# Tuning a nanobody against a DUF306 protein

The target is a DUF306 domain-containing protein from Rhodobacterales. Its binding site combines a helical surface rich in small and nonpolar side chains with neighbouring loops that offer backbone hydrogen bonds and acidic groups.

Target sequence: MLRAIALVPLLALLQCDKDETVAAYGAGGKIWRLQEIDRQPFQASATLSFSEEGRIAGEGPCNSYSGVQAAPYPWFEVKNLSATHMACPDLEAEGSYFAALMAMTQSEVSGDVLILRNEDGHEMVFTAAE

Starting nanobody (VHH) sequence: QVQLQESGGGLVQAGGSLRLSCKASGIFSNIDLMTWYRQAPGKERELVALIVGETITQTVDSVKGRFTISRDNVQNTVYLEMNNLKPEDTAVYYCNARFASRREDYWGQGTQVTVSS

The two are predicted to dock like this:
């Protein structure tokens, strides 16, 4: 005699923290192109994008990169930055870009403008691409 | 306020190895970009390798696979490990440092590397 096995429902509660990063405040879903560092035009191409769960990615002047940005808005902190290792003529500009990005501690987003700043008065200005 | 001193250069046979050191003195806490350049006689100074923070390293194609840049934050020193040296690597090697808080570049005096055939 086969006895009926009571099916106990297994409810797995998946708890995700609400995204409190700059991505949730207008920076998400856009490709941000760097225009200036410290009020000087950036002489190469660099992009920044914000994915869900506190990740960033982009194209440096020579290399693709990714990292973690989980600080809540209006704070900003890039960790675990990694990049591919291609050489190109703009490698020096790429070093400057990554160094600046890793030094930023605050963010401000308004429409299609993203500004990163730190306590020493340095800044990076990005605009949204289409 | 920051002084950089390169060392470790010298005369070496082709195929040999050297390790260059760039030691920073003074205030060390805000160095976020360290770069090696080289200048051969009659040529412009050229980028060789860079390290951003502690983890991002890049090298130019001409030395890729032969040179490795690294950083020791306890000693405030950046290294350039040079393997399989070629006569075309003969140059004065300079290190450069940038501080996160200032956007100022500081240069060492350079160290001569001579690779004989």
């Amino acid at each position: 005699m086969l006895r009926a096995i009571a099916l106990v429902p297994l409810l797995a509660l998946l708890q995700c923290d609400k995204d409190e990063t700059v991505a949730a405040y207008g920076a998400g879903g856009k490709i941000w192109r760097l225009q200036e560092i410290d009020r000087q035009p950036f002489q190469a191409s660099a992009t920044l994008s914000f994915s869900e769960e506190g990740r960033i990615a982009g194209e440096g002047p020579c290399n693709s990169y990714s990292g973690v940005q989980a600080a809540p808005y209006p704070w900003f902190e890039v960790k675990n930055l990694s990049a591919t290792h291609m050489a190109c003529p703009d490698l020096e500009a790429e070093g400057s870009y990554f160094a600046a990005l890793m030094a930023m501690t605050q963010s401000e987003v308004s429409g299609d403008v993203l500004i990163l700043r730190n306590e020493d008065g340095h800044e990076m200005v990005f605009t949204a691409a289409e | 306020q920051v002084q950089l001193q390169e060392s470790g250069g010298g005369l070496v046979q082709a195929g040999g190895s050297l390790r260059l050191s760039c030691k920073a003195s003074g205030i060390f806490s805000n160095i976020d970009l360290m770069t090696w350049y080289r200048q051969a006689p009659g040529k412009e100074r050229e980028l060789v390798a860079l390290i951003v923070g502690e983890t991002i390293t890049q090298t130019v194609d001409s030395v890729k696979g032969r040179f490795t840049i690294s950083r020791d934050n306890v000693q405030n020193t950046v290294y350039l490990e040079m393997n399989n040296l070629k006569p075309e690597d003969t140059a004065v090697y300079y290190c450069n440092a940038r501080f996160a808080s200032r956007r100022e570049d500081y240069w060492g005096q350079g160290t001569q590397v001579t690779v004989s055939s």

All structures and outcomes described here are computed predictions, not laboratory measurements. Residues are numbered sequentially along each chain, without an antibody numbering scheme.

At the start, the nanobody's second binding loop, CDR2, lies across target Leu81, Leu91, Gly95, Phe98 and Ala99 and hydrogen-bonds to target Thr84 and His85. CDR1 meets target Gly95, while CDR3 reaches target Asp38 and His122. Each variant is built on, and compared with, the best design so far, called the current lead.

## 1. L33T + L50F + I56L

L33T + L50F + I56L ranks far worse than the starting design. In CDR1, Leu33 rests against target Gly95, which the shorter threonine only grazes. In CDR2, Phe50 and Leu56 keep their predecessors' partners. A glycine leaves a hollow on a helix, so threonine may cover it poorly, or phenylalanine may crowd it, but the changes cannot be separated here.

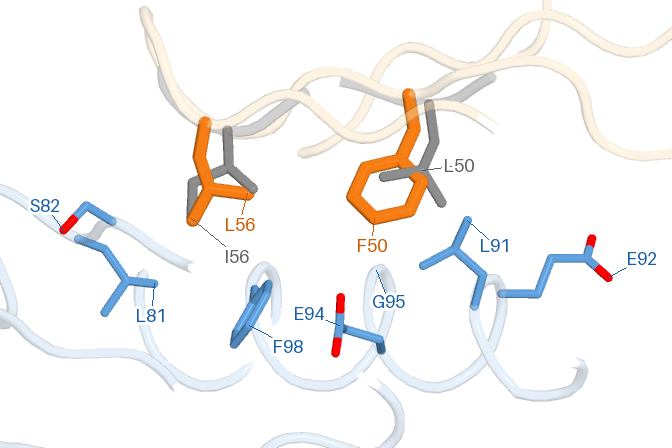
I56L and L50F are shown near target Leu81, Leu91, Gly95 and Phe98, with old side chains gray, new ones orange and target residues blue. These views use one predicted model apiece and draw its polar contacts as dashes; a bond that most other predictions lack is treated as absent in the text.

## 2. T57F + R103H

With T57F + R103H, the ranking is about the same, and the starting design stays. Binder residue 57 keeps its backbone hydrogen bond to target His85 and now also leans against that residue. Binder His103 retains contact with target His122 but loses arginine's salt bridge to target Asp38 and its contact with target Ala100. The effects may cancel, or both may be small.

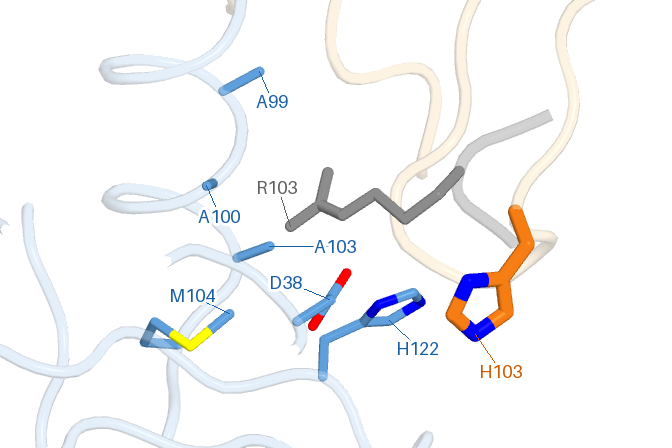
R103H is shown with target Asp38, Ala100 and His122.

## 3. D32N + R103T

D32N + R103T brings a predicted gain and becomes the current lead. In CDR1, Asp32 only skims the helix, whereas Asn32 sits against target Ala99 and hydrogen-bonds to its backbone. An amide can donate a hydrogen bond that a charged carboxylate cannot, which plausibly suits this spot.

In CDR3, Thr103 makes no lasting contact, so its salt bridge is gone. Elsewhere, binder Phe99 settles against target Ala103 and His122, and binder Gln58 bonds to target Glu94, while binder Ser101 loses its backbone bond to target His122. Either change could be responsible for the gain.

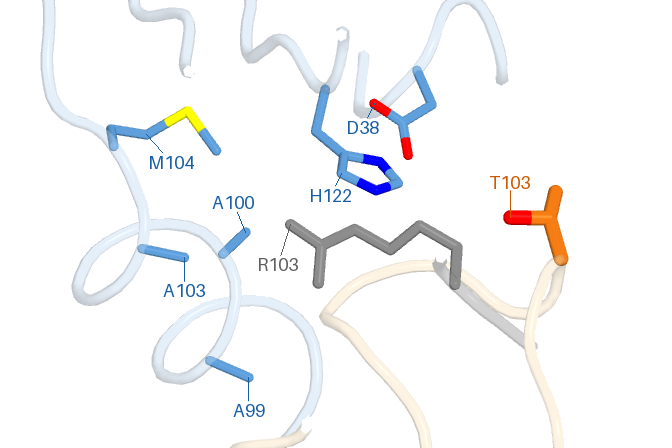
R103T is shown with target Asp38, Ala100, Ala103 and His122.

## 4. I56L + F99R

The variant I56L + F99R ties with the current lead and is not kept. Binder Leu56 holds target Leu81 and Phe98, though no longer Ser82. Binder Arg99 gives up the phenylalanine's contacts with target Ala103 and His122 and finds no replacement, suggesting that this aromatic packing is dispensable.

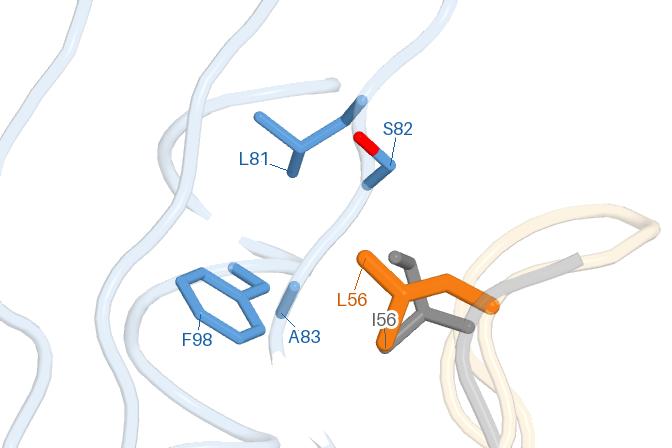
I56L is shown beside target Leu81, Ser82 and Phe98.

## 5. T55D + R102S

T55D + R102S is predicted to bind about as well as the current lead, which stays. Binder residue 55 goes from marginal contact to none, and binder Ser102 loses arginine's salt bridge to target Glu92. Surface salt bridges often contribute little because water competes for both charges, and that may apply here.

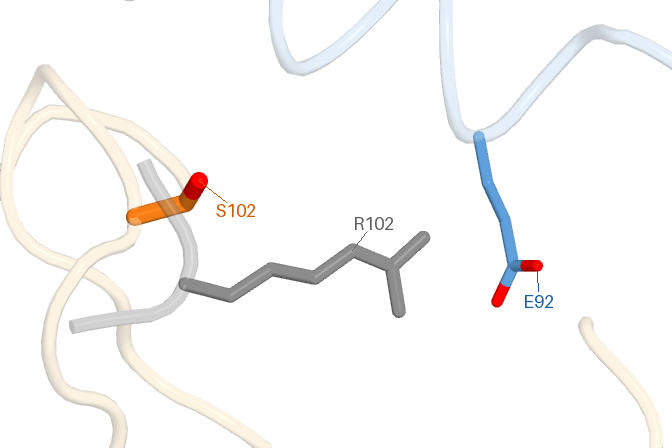
R102S is shown with target Glu92.

## 6. T57I + A100L + S101R

T57I + A100L + S101R produces a large predicted loss. Binder Ile57 preserves the backbone bond to target His85, but CDR3 changes partners. Its residue 100 moves from target Ala99 and Ala100 to Ala103, and its residue 101 trades a hydrogen bond with target Asp38 for a salt bridge with target Asp120. Binder Asn32 and Phe99 both lose packing. The larger side chains may push the loop out of place, at a cost the new charge pair cannot repay.

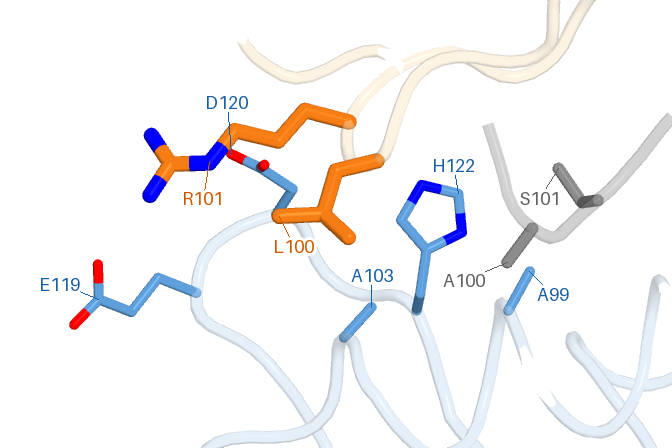
A100L and S101R are shown near target Ala103, Asp120 and His122, with the old binder laid onto the new pose.

## 7. I56L + A100G

I56L + A100G leaves the ranking essentially unchanged and is set aside. Binder Leu56 meets the same target residues as isoleucine, as one might expect from two nonpolar isomers. Binder Gly100 gives up alanine's close contact with target Ala99 and Ala100, so that methyl group appears unnecessary.

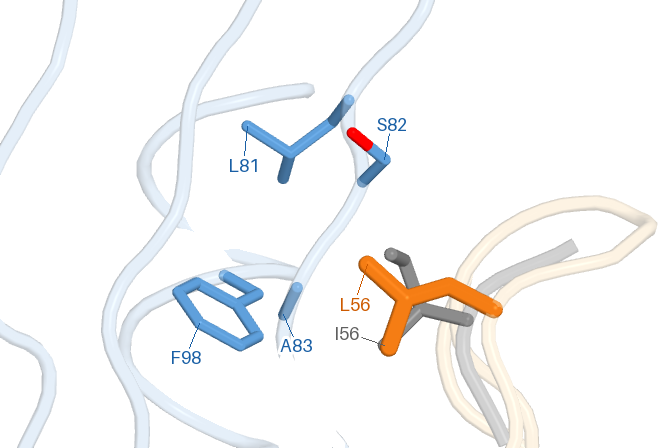
I56L is shown among target Leu81, Ser82, Ala83 and Phe98.

## 8. G53F + T59P + F99L

The combination G53F + T59P + F99L is predicted to bind far worse. Binder Phe53 gains contact with target Met102, but binder Pro59 and Leu99 have no stable partners. Other CDR2 contacts, to target Gly95, Ser82 and Glu94, disappear even as CDR3 gains backbone bonds to target His122. Replacing glycine and introducing proline both restrict the backbone, so a distorted CDR2 is one possible cause.

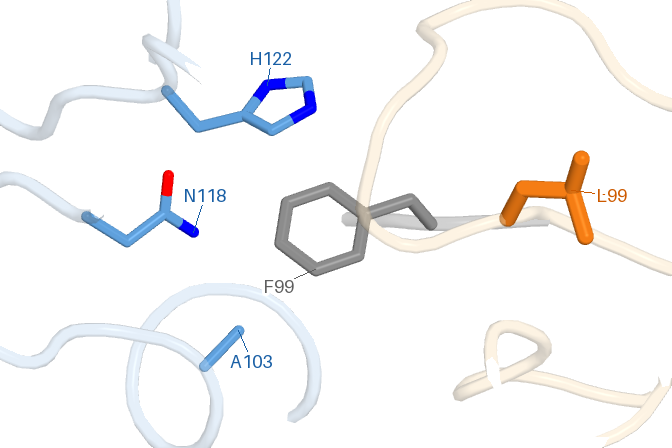
F99L is shown with target Ala103, Asn118 and His122.

## 9. I56L + S101G

For I56L + S101G, the result is a draw, and the current lead stands. Binder Leu56 keeps isoleucine's partners. Binder Gly101 loses serine's hydrogen bond to target Asp38 and only brushes that residue and target His122, while binder Phe99 leaves target Ala103. The serine's bond seems to be worth little overall.

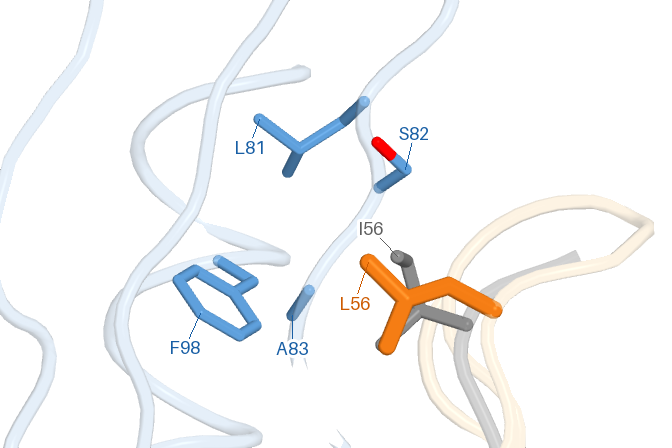
I56L is shown next to target Leu81, Ser82 and Phe98.

## 10. Q58A + R98W + S101G

Q58A + R98W + S101G ranks far worse. Binder Gln58 hydrogen-bonds to target Glu94 and the backbone of target Thr84 while lying against target Leu91. Alanine keeps only the nonpolar contact, and the adjacent bond from binder Thr57 to target His85 also goes. Binder Trp98 reaches target Ala99 and CDR3 gains backbone bonds to target His122, without rescuing the design. The weakened CDR2 network is a likely cause, though tryptophan's bulk could also contribute.

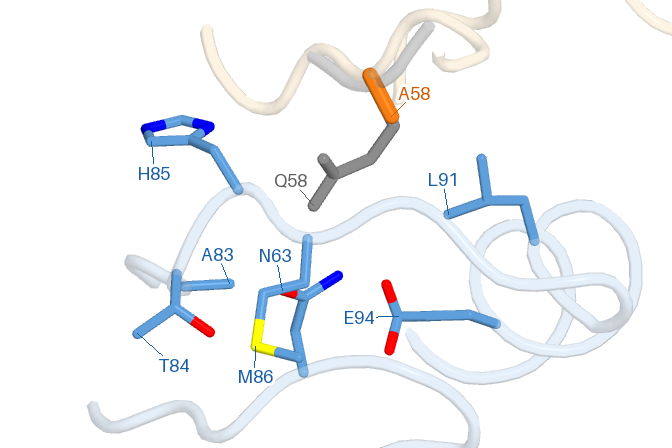
Q58A is shown with target Thr84, His85, Leu91 and Glu94.

## 11. Q58P + S101P

With Q58P + S101P comes a large predicted loss. No reliable bound arrangement emerges, so there are no new contacts to interpret. Proline cannot reproduce the side-chain hydrogen bonds of binder Gln58 or Ser101, and its rigid ring could disturb either loop.

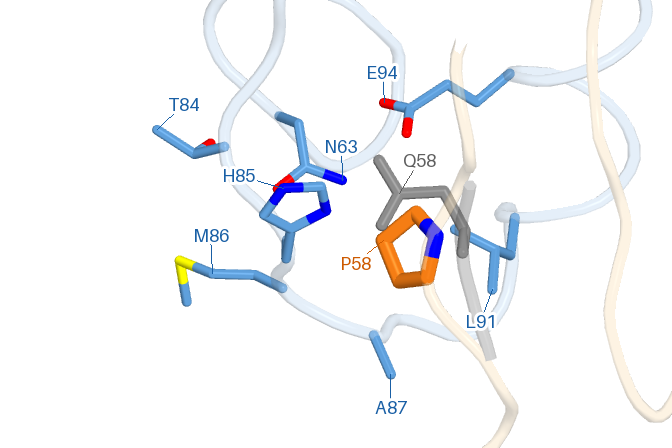
Q58P is shown near target Thr84, His85, Leu91 and Glu94, with the variant laid onto the earlier design's pose.

## 12. N30R + A100G + R102S

N30R + A100G + R102S is predicted to bind better, and all three changes are carried forward. In CDR1, Asn30's hydrogen bond to target Asp120 becomes a salt bridge from Arg30, whose long, positive side chain suits this acidic loop residue. Binder Gly100 loosens its contact with the helix, and binder Ser102 gives up the salt bridge to target Glu92.

A100G and R102S each appear in an earlier neutral variant, which makes the arginine a tempting explanation. However, N30R is not tested alone, and the changes may cooperate.

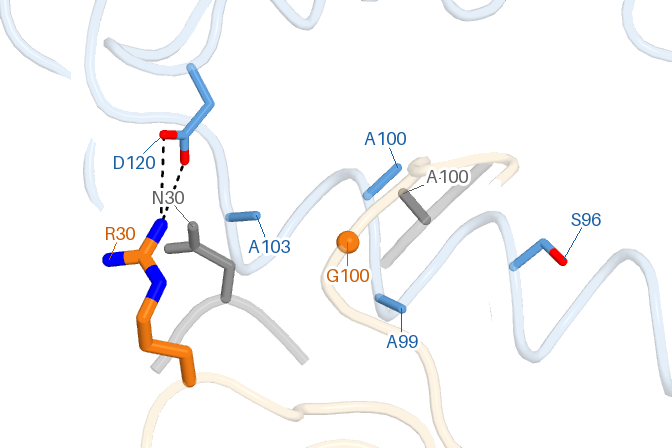
A100G and N30R are shown with target Ala99, Ala100, Ala103 and Asp120.

## 13. I56L + S101G

I56L + S101G ranks better and becomes the current lead. Binder Leu56 keeps target Leu81 and Phe98 as partners. Binder residue 101 exchanges serine's hydrogen bonds to target Asp38 and His122 for a backbone bond to His122, and binder Thr103 now reaches target Gln40.

The same pair makes no difference in variant 9, so its value depends on the surrounding sequence. Perhaps, with Gly100 and Ser102 on either side, another glycine lets CDR3 bring its backbone against the target.

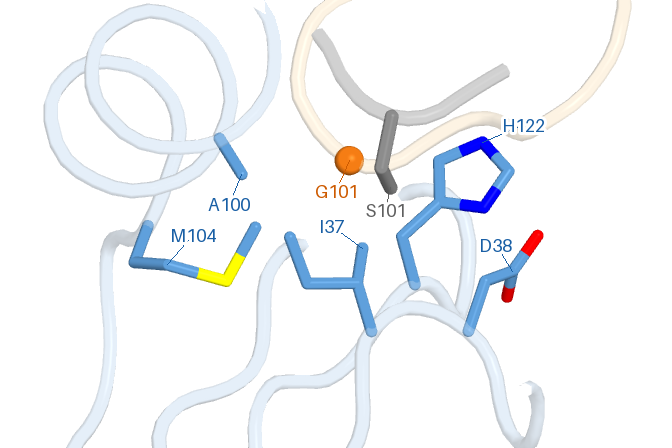
S101G is shown with target Ile37, Asp38 and His122.

## 14. R30S + G100S

R30S + G100S gives a predicted loss. Binder Ser30, short and uncharged, loses the salt bridge to target Asp120. Binder Ser100 makes only glancing contact, and binder Thr103 leaves target Gln40. This fits a useful role for Arg30, although reduced CDR3 flexibility could also explain it.

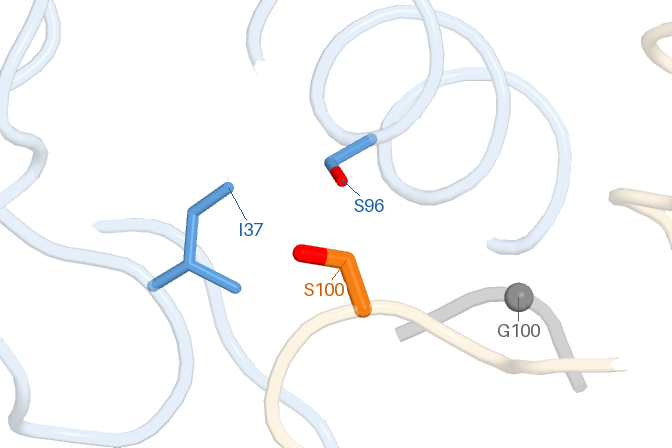
G100S is shown near target Ile37 and Ser96, with the old binder laid onto the new pose.

## 15. V52Y + G101Q

The pair V52Y + G101Q ranks far worse. Binder Val52 fits against target Gly95, Phe98 and Ala99. Tyrosine swaps the last of these for Met102, while binder Leu50 loses target Gly95 and binder Leu56 loses target Phe98. Binder Gln101 touches target Ile37 in place of bonding to target His122. Either larger side chain may wedge apart surfaces that previously fitted closely.

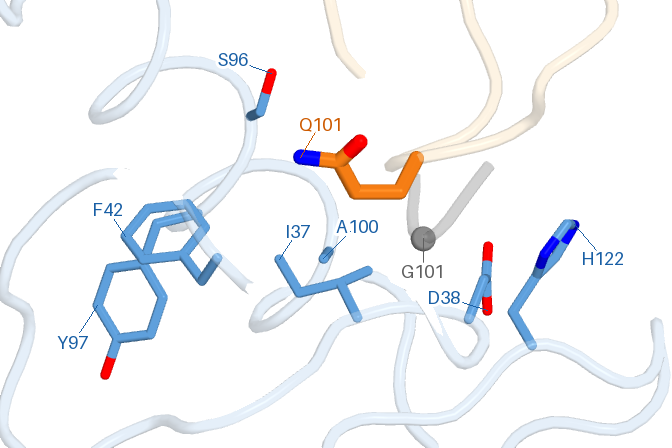
G101Q is shown with target Ile37, Asp38 and His122.

## 16. N32V + G101N

N32V + G101N is predicted to bind worse. Binder Val32 still touches target Ala99, but its side chain cannot hydrogen-bond. Binder Asn101, like glutamine before it, meets target Ile37 and loses the backbone bond to target His122, and the contact with target Gln40 again vanishes. Both changes remove a hydrogen bond, so either may account for the loss.

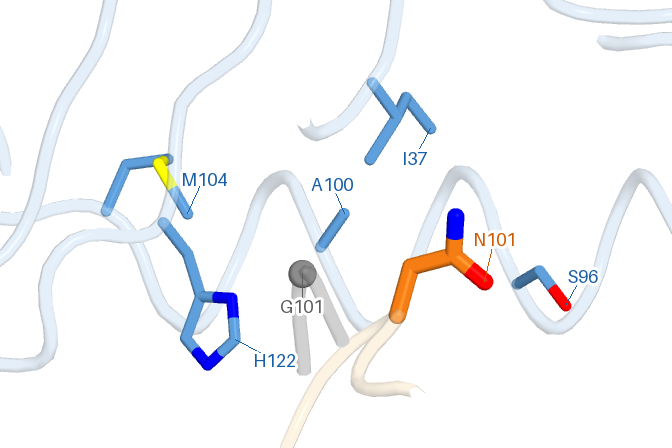
G101N is shown with target Ile37, Met104 and His122.

## The final design

The best design is variant 13, which ranks far better than the start and has a confidently predicted interface. It carries N30R + D32N + I56L + A100G + S101G + R102S + R103T.

Final sequence: QVQLQESGGGLVQAGGSLRLSCKASGIFSRINLMTWYRQAPGKERELVALIVGETLTQTVDSVKGRFTISRDNVQNTVYLEMNNLKPEDTAVYYCNARFGGSTEDYWGQGTQVTVSS

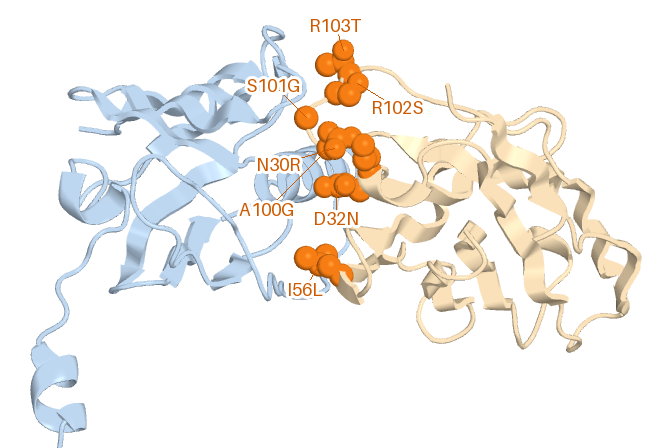
The final complex is shown with the target pale blue, the binder pale orange and side chains that differ from the start as orange spheres.

## What this target wants from a binder

The predictions favor medium-sized aliphatic side chains at the core: binder Leu33, Leu50, Val52 and leucine or isoleucine at 56, covering target Leu81, Leu91, Gly95, Phe98 and Ala99. Beside them, binder Gln58 and the backbone of residue 57 hydrogen-bond to the target's Thr84–His85 loop. Binder Tyr37, Lys64 and Arg98 bond to target Glu92, His85 and Ser96 respectively, though their individual importance is untested.

In CDR1, the favored residues are a long cation at 30, facing target Asp120, and a small amide at 32, facing the backbone of target Ala99. In CDR3, the predictions favor glycines at 100 and 101 followed by small polar residues, a stretch that meets target His122 and Gln40. Salt bridges from binder positions 102 and 103 appear expendable.

The predictions argue against aromatic bulk at binder positions 50, 52, 53 and 98, proline at 58, 59 or 101, losing Gln58, and enlarging 100 or 101. Because every variant combines changes, these preferences remain inferences about individual positions. Throughout, a new contact seems to help only when the surrounding fit survives.